# Redesigning a minibinder against a DsrE/DsrF-like protein

The target is a DsrE/DsrF-like family protein from Bradyrhizobium.

Target sequence: MVYHLSDAKKVNFVLGSIQNHIDGVGGPEHVTIALVIHGPALKAFHRAHANPDISKRVGDFSKDGVELAACGNTMKAQNVTLTDLLPGFANAERGGVVRLAKLQAQGYLYLRP

Starting binder: PIRLVDIFEDMYGDDSPDARRLIEEAERALRNGGSTEIVERVIRELRANPQFREFAEALEILFEAALRA

In silico complex, binder last:
């Protein structure tokens, strides 16, 4: 399952949707999830801007094995590196859209909330 | 199913209707087992615009996967 998040207004909704998915299947070991973040939404995951709730949820998702991918082009546009983001993010260096395509080619179902 | 049009809409909204139509045409061809010539043409047209090169690469990846299936 792969989620795409680009709208800053949908951050809490998408994070909640992922948690509901994990809970609904009975735990993180029963599902493989990726979250690809592009555009304005990435600012919510900067260490300098993230609130404690977002920081906790991201840490929990990382421990649960959720892939957290930040669009490399968005990172350049916002002038940040992985050390400027919350722990657990990977750099999608070719771009978030390319990562979404690769995940779909591997059999991930794309979920649009 | 293959989802590129939804990703494009989330990123650009209604700002690039010609590119959206190209992506939708290629997505339909991939879904329906349509002409490989359509998908190849759309990849070339998207690649010609630096703003949409990421979608061209994404479409190329999905096209190669569909050919292996």

All structures and shifts in binding described here come from computation, not from experiment.

## Trial 1: Arg3Phe

Binder Arg3, in the N-terminal loop, rests against target Tyr110 and hydrogen-bonds through its backbone to target Gln104. With phenylalanine here, predicted affinity holds about level, and the starting design remains the running best. The ring touches target Leu100, Gln104 and Tyr110, but the hydrogen bond disappears, so gain and loss may cancel.

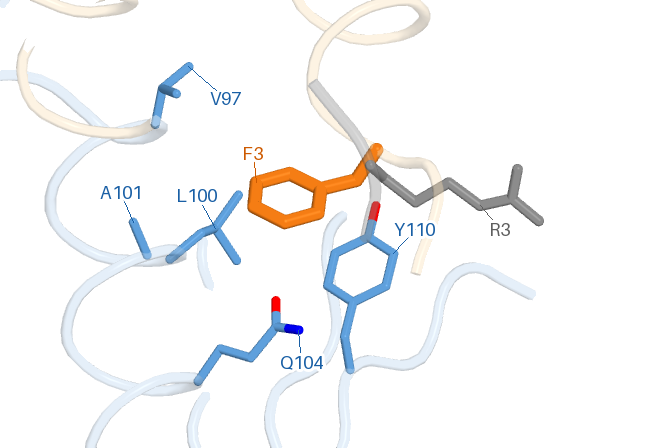
Arg3Phe near target Leu100, Gln104 and Tyr110, with the old binder laid onto the new pose (old side chain gray, new orange, target residues blue). These views use one predicted model apiece and draw its polar contacts as dashes; the text counts only contacts that most of the models share.

## Trial 2: Arg3Ile, Asp6Asn, Glu57Arg, Leu62Gln

Besides Arg3, this trial alters binder Asp6 in helix 1 and Glu57 and Leu62 in helix 4. The acids form salt bridges with target Arg112 and Arg94, respectively, and the leucine meets target Ala101 and Ala105. The variant ranks lower in the prediction and is dropped. Its position on the target is uncertain, though facing one arginine with another plausibly contributes.

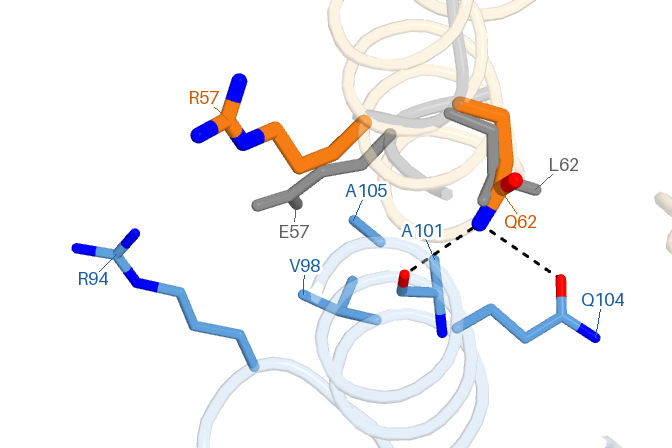
Leu62Gln and Glu57Arg with target Arg94, Val98, Ala101 and Ala105.

## Trial 3: Pro1Asn, Ile7Trp, Glu54Asp, Leu62Val

In the binder, Pro1 grazes target Gln104, Ile7 lies against target Val97, Leu100 and Tyr110, and Leu62 covers two target alanines. Binder Glu54 hydrogen-bonds to target Asn73 and the backbone of target Gly96 and Val97. Predicted affinity falls sharply, so nothing is kept. No reliable complex emerges; tryptophan may be too bulky, or aspartate too short to reach those partners.

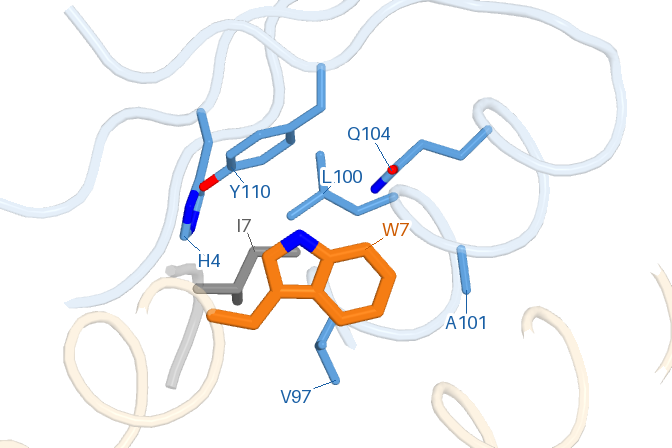
Ile7Trp among target His4, Val97, Leu100 and Tyr110.

## Trial 4: Asp6Arg, Phe55His, Leu62Lys, Ala65Ser

Binder Asp6 pairs with target Arg112, while binder Phe55, Leu62 and Ala65 make nonpolar contacts along target Val97, Ala101 and Ala105. The modelled interaction gets much weaker, and the set is discarded. The new contacts are unresolved, but charge repulsion and a more polar helix 4 could both be costly.

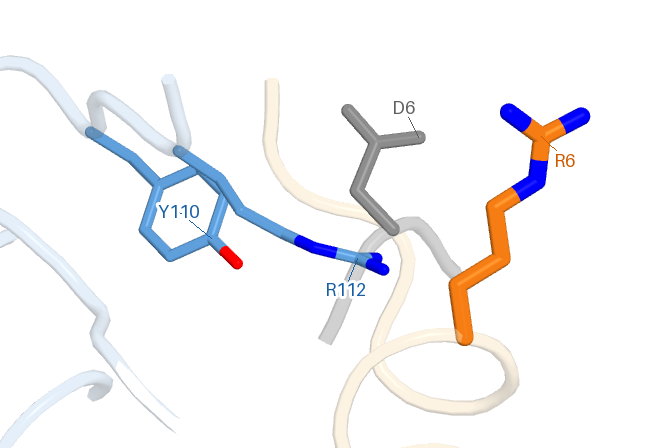
Asp6Arg beside target Tyr110 and Arg112.

## Trial 5: Asp6Asn, Glu57Gln, Ala58Gly, Ile61Thr

Amides replace the binder acids that pair with target Arg112 and Arg94. Binder Ala58 touches target Val97, and binder Ile61 touches target Ala101 and Lys102. This combination comes out behind in the prediction and is set aside. It has no dependable placement. Lost charges, reduced nonpolar surface and a helix loosened by glycine are all candidate causes.

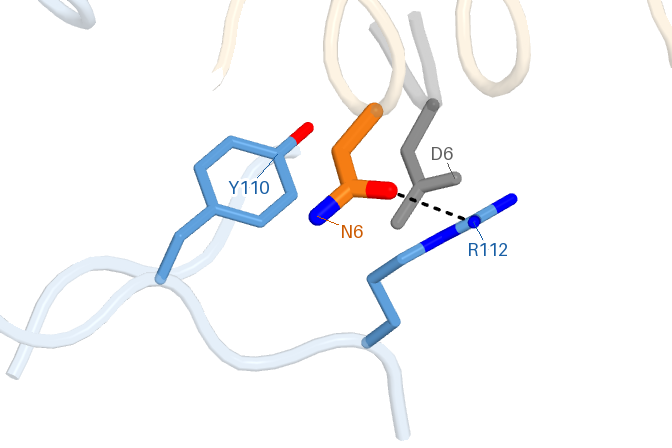
Asp6Asn with target Tyr110 and Arg112.

## Trial 6: Ala58Thr

Here binder Ala58, whose methyl group meets target Val97, changes alone. Predicted affinity falls steeply, and alanine stays. The variant cannot be placed with confidence, which suggests that the binder helix lies too close to the target to admit a branched side chain.

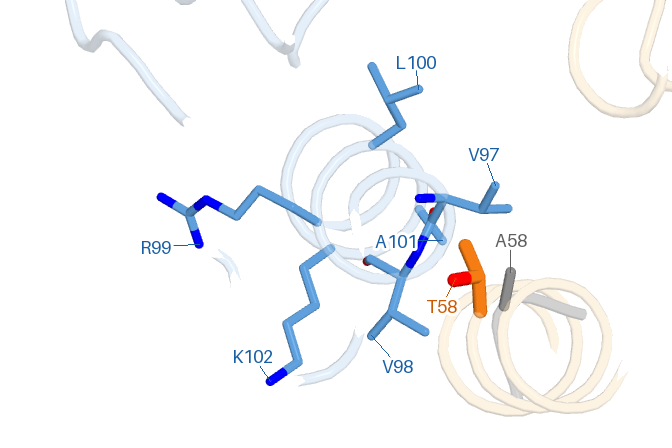
Ala58Thr laid onto the earlier design's pose, near target Val97, Val98 and Ala101.

## Trial 7: Arg3Asn

Binder Arg3, next to target Gln104 and Tyr110, becomes a smaller, neutral residue. The modelled interaction is essentially unchanged, as is the running best. Asparagine keeps the backbone hydrogen bond and the tyrosine contact, while binder Ile7 and Asp10 gain contacts with target His4. Arginine's charge appears dispensable here.

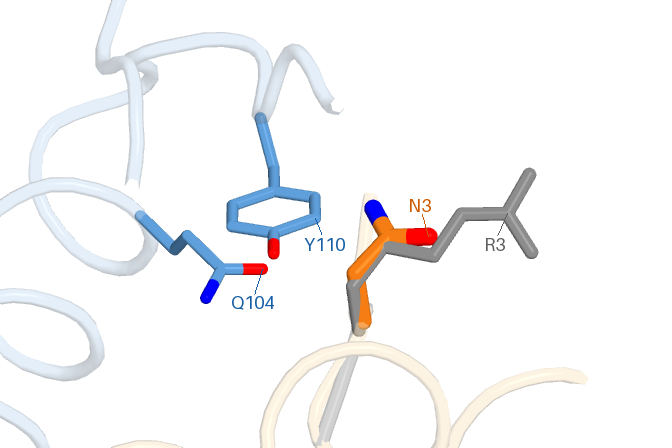
Arg3Asn beside target Gln104 and Tyr110.

## Trial 8: Asp6Glu, Met11Ala, Glu57Asp, Leu59Met

The binder acids facing target Arg112 and Arg94 change length. Binder Met11 lies against target His4, His38 and Val97, whereas binder Leu59 has no lasting target contact. The variant ranks far lower in the prediction and is abandoned. Its binding geometry is unclear. Preserving charge may not suffice if reach changes, although the other two substitutions could equally be responsible.

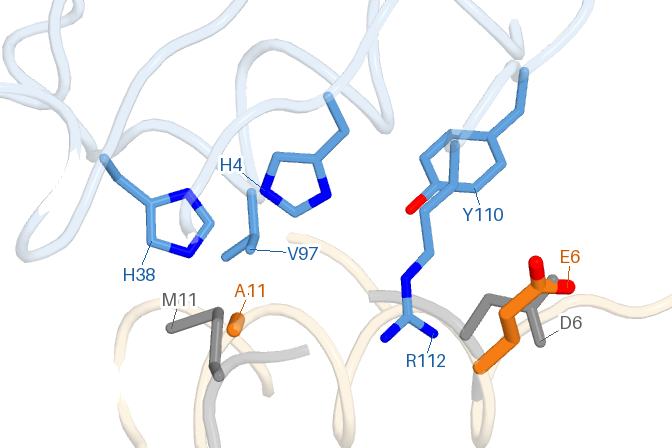
Met11Ala and Asp6Glu with target His4, His38, Val97 and Arg112.

## Trial 9: Glu9Asp, Asp10Gln, Glu57Ala, Ile61Val

Binder Glu9 and Asp10 both form salt bridges with target Arg112. Binder Glu57 pairs with target Arg94, and binder Ile61 meets target Ala101 and Lys102. Predicted affinity falls, leaving the starting design in place. Without a trustworthy model of the complex, removing an acid from each arginine is only a plausible explanation.

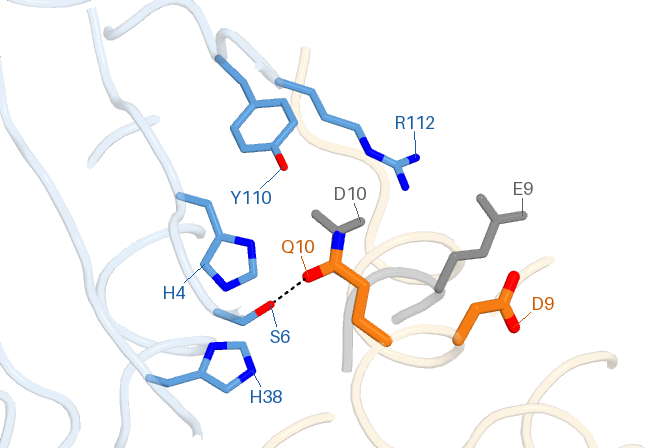
Asp10Gln and Glu9Asp near target His4, His38 and Arg112.

## Trial 10: Met11Glu

An acid replaces binder Met11, which contacts target His4, His38 and Val97. The prediction puts the variant about level with the running best, and it is not adopted. Glutamate hydrogen-bonds to target His38, and binder Ile7 and Asp10 now touch target His4, but binder Asp6 and Glu9 lose their salt bridges to target Arg112. These exchanges seem to balance.

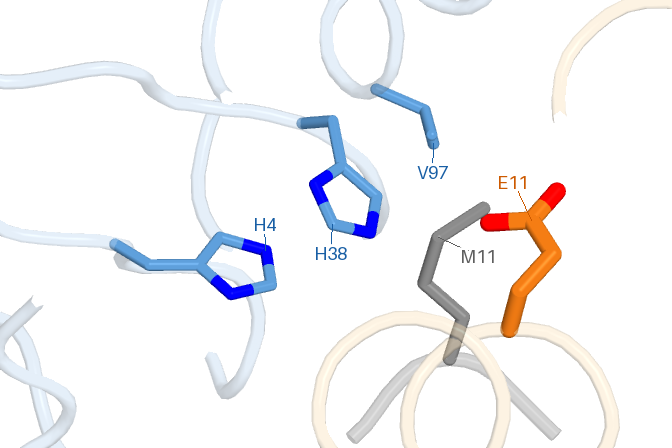
Met11Glu with target His4, His38 and Val97.

## Trial 11: Ala58Glu

Binder Ala58, against target Val97, now becomes glutamate. The modelled interaction gets far weaker, and the change is rejected. No well-defined complex results. As with threonine, crowding is likely, perhaps compounded by burying a charge against a nonpolar surface.

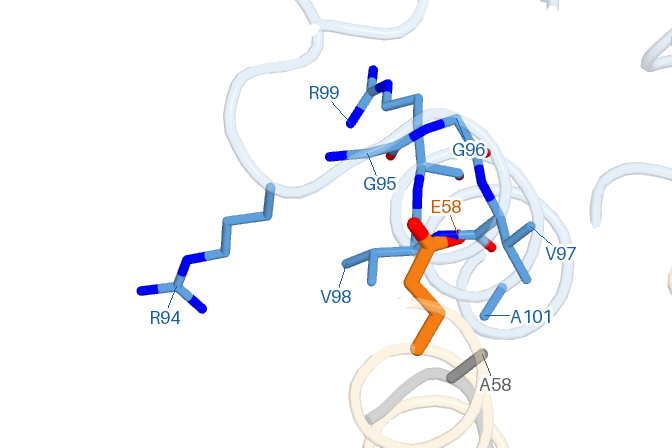
Ala58Glu laid onto the earlier design's pose, near target Arg94, Val97, Val98 and Ala101.

## Trial 12: Ile7Leu, Glu54Asp, Phe55Leu, Glu57Arg

Binder Ile7, Glu54 and Phe55 all touch target Val97, with Glu54 also bonding to target Asn73. Binder Glu57 pairs with target Arg94. In the prediction the variant comes out behind, and it goes no further. Its contacts are uncertain. Glu54Asp and Glu57Arg have each appeared in another lower-ranking set, which casts suspicion on them without isolating either.

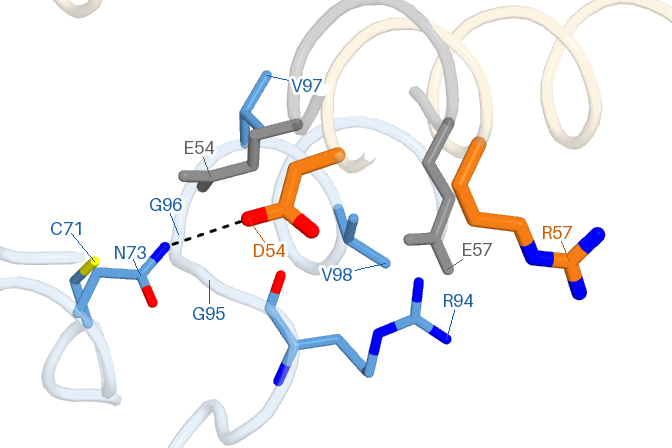
Glu54Asp and Glu57Arg near target Asn73, Arg94, Gly96 and Val97.

## Trial 13: Asp6Asn, Ile7Glu, Asp10Asn, Leu62Phe

Binder Asp6 and Asp10 pair with target Arg112, binder Ile7 covers target Val97, Leu100 and Tyr110, and binder Leu62 meets target Ala101 and Ala105. Predicted affinity falls, and none of the changes is retained. The variant has no secure placement. It may suffer from losing charge beside the arginine while adding it to a nonpolar patch.

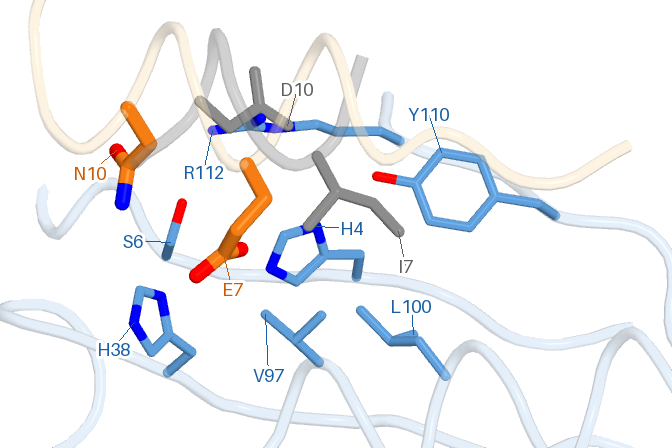
Ile7Glu and Asp10Asn with target His4, Val97, Leu100 and Arg112.

## Trial 14: Pro1Gln

Binder Pro1 makes only glancing contact with target Gln104. With glutamine in its place, the modelled interaction gets much stronger, and this variant becomes the running best. The new residue hydrogen-bonds to target Gln104. Binder Ile2 gains contacts with target Leu100 and Gln104, including a backbone hydrogen bond to the latter, while binder Arg3 lets go of target Gln104 and Tyr110. Removing the rigid proline may let the terminus settle into a better fit.

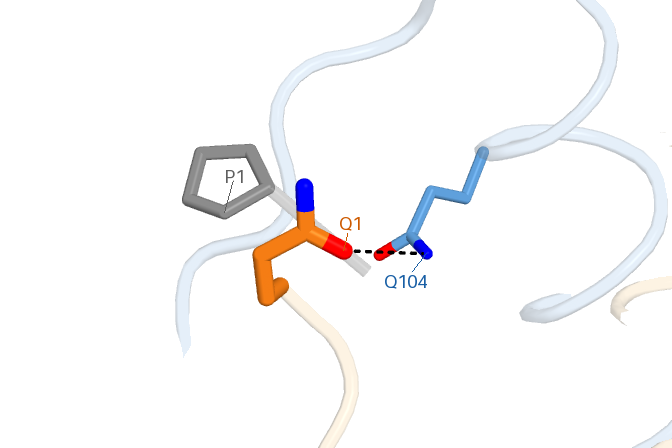
Pro1Gln beside target Gln104.

## Trial 15: Ala58Ile

In the new running best, binder Ala58 touches target Val97 and Val98. Isoleucine here ranks far lower in the prediction, so only Pro1Gln carries forward. The complex again becomes uncertain. Since nonpolar, polar and charged replacements all fare poorly, size is the likeliest common cause.

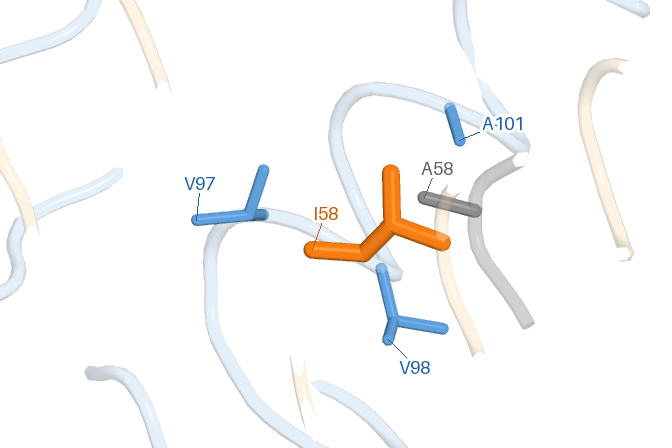
Ala58Ile with target Val97, Val98 and Ala101.

## Trial 16: Ile2Leu, Asp10Glu, Ala29Leu, Ala69Gln

Binder Ile2 lies against target Leu100, Gln104 and Tyr110, and binder Asp10 pairs with target Arg112. Binder Ala29 in helix 2 and the terminal Ala69 make no persistent target contact. Predicted affinity rises, and all four changes join the running best.

Binder Leu2 touches target Leu100, Ala101 and Tyr110 and keeps the backbone bond to target Gln104. Binder Glu10 preserves the salt bridge, and positions 29 and 69 stay clear of the target. Binder Gln1 loses its hydrogen bond, so that bond seems inessential. Leucine may fit the patch better, but no single change can be credited.

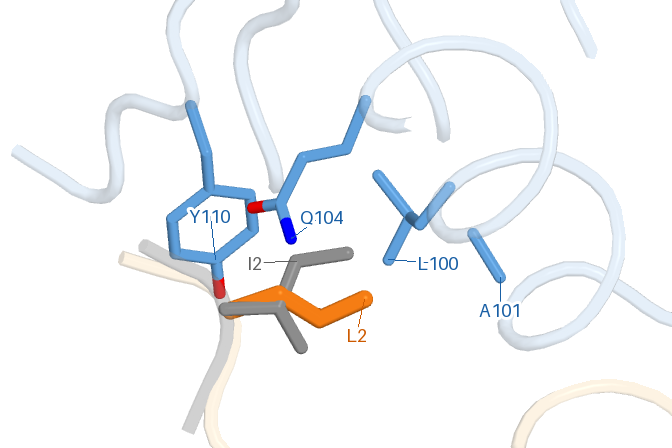
Ile2Leu among target Leu100, Ala101, Gln104 and Tyr110.

## The resulting design

The best design overall combines Pro1Gln, Ile2Leu, Asp10Glu, Ala29Leu and Ala69Gln. It comes out far ahead of the start in the prediction, with a confidently modelled interface.

Final binder: QLRLVDIFEEMYGDDSPDARRLIEEAERLLRNGGSTEIVERVIRELRANPQFREFAEALEILFEAALRQ

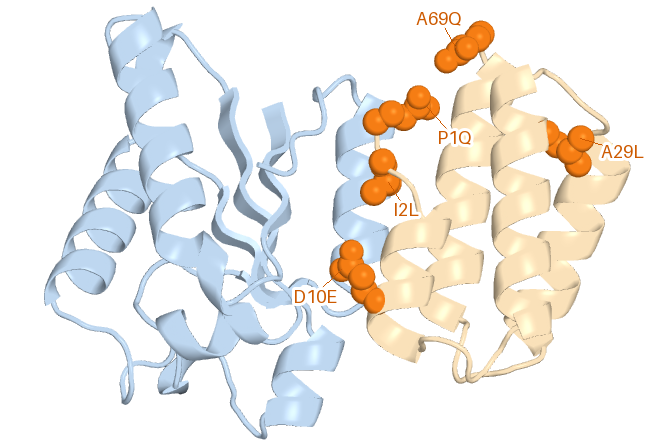
The whole final complex, with the target pale blue, the binder pale orange and side chains that differ from the start as orange spheres.

## What this target wants from a binder

The predictions favor nonpolar cover for the target helix running from Val97 to Ala105. Binder Ile7, Phe55 and Ala58 surround target Val97, while binder Ile61, Leu62 and Ala65 continue over target Ala101 and Ala105. The clearest requirement is a small side chain at binder position 58: keep alanine, and avoid threonine, glutamate and isoleucine.

At the binder's N-terminus, the predictions favor glutamine over proline, followed by an aliphatic residue that meets target Leu100 and Tyr110 and bonds through its backbone to target Gln104. Binder positions 3 and 11 look more tolerant, at least in the starting design.

Acids supply the remaining anchors. Binder Glu10 pairs with target Arg112, binder Glu57 with target Arg94, and binder Glu54 bonds to target Asn73 and the nearby backbone. The predictions favor keeping these acids and avoiding positive charge opposite the arginines or polar groups on the nonpolar face of helix 4, though this advice rests largely on changes made in combination.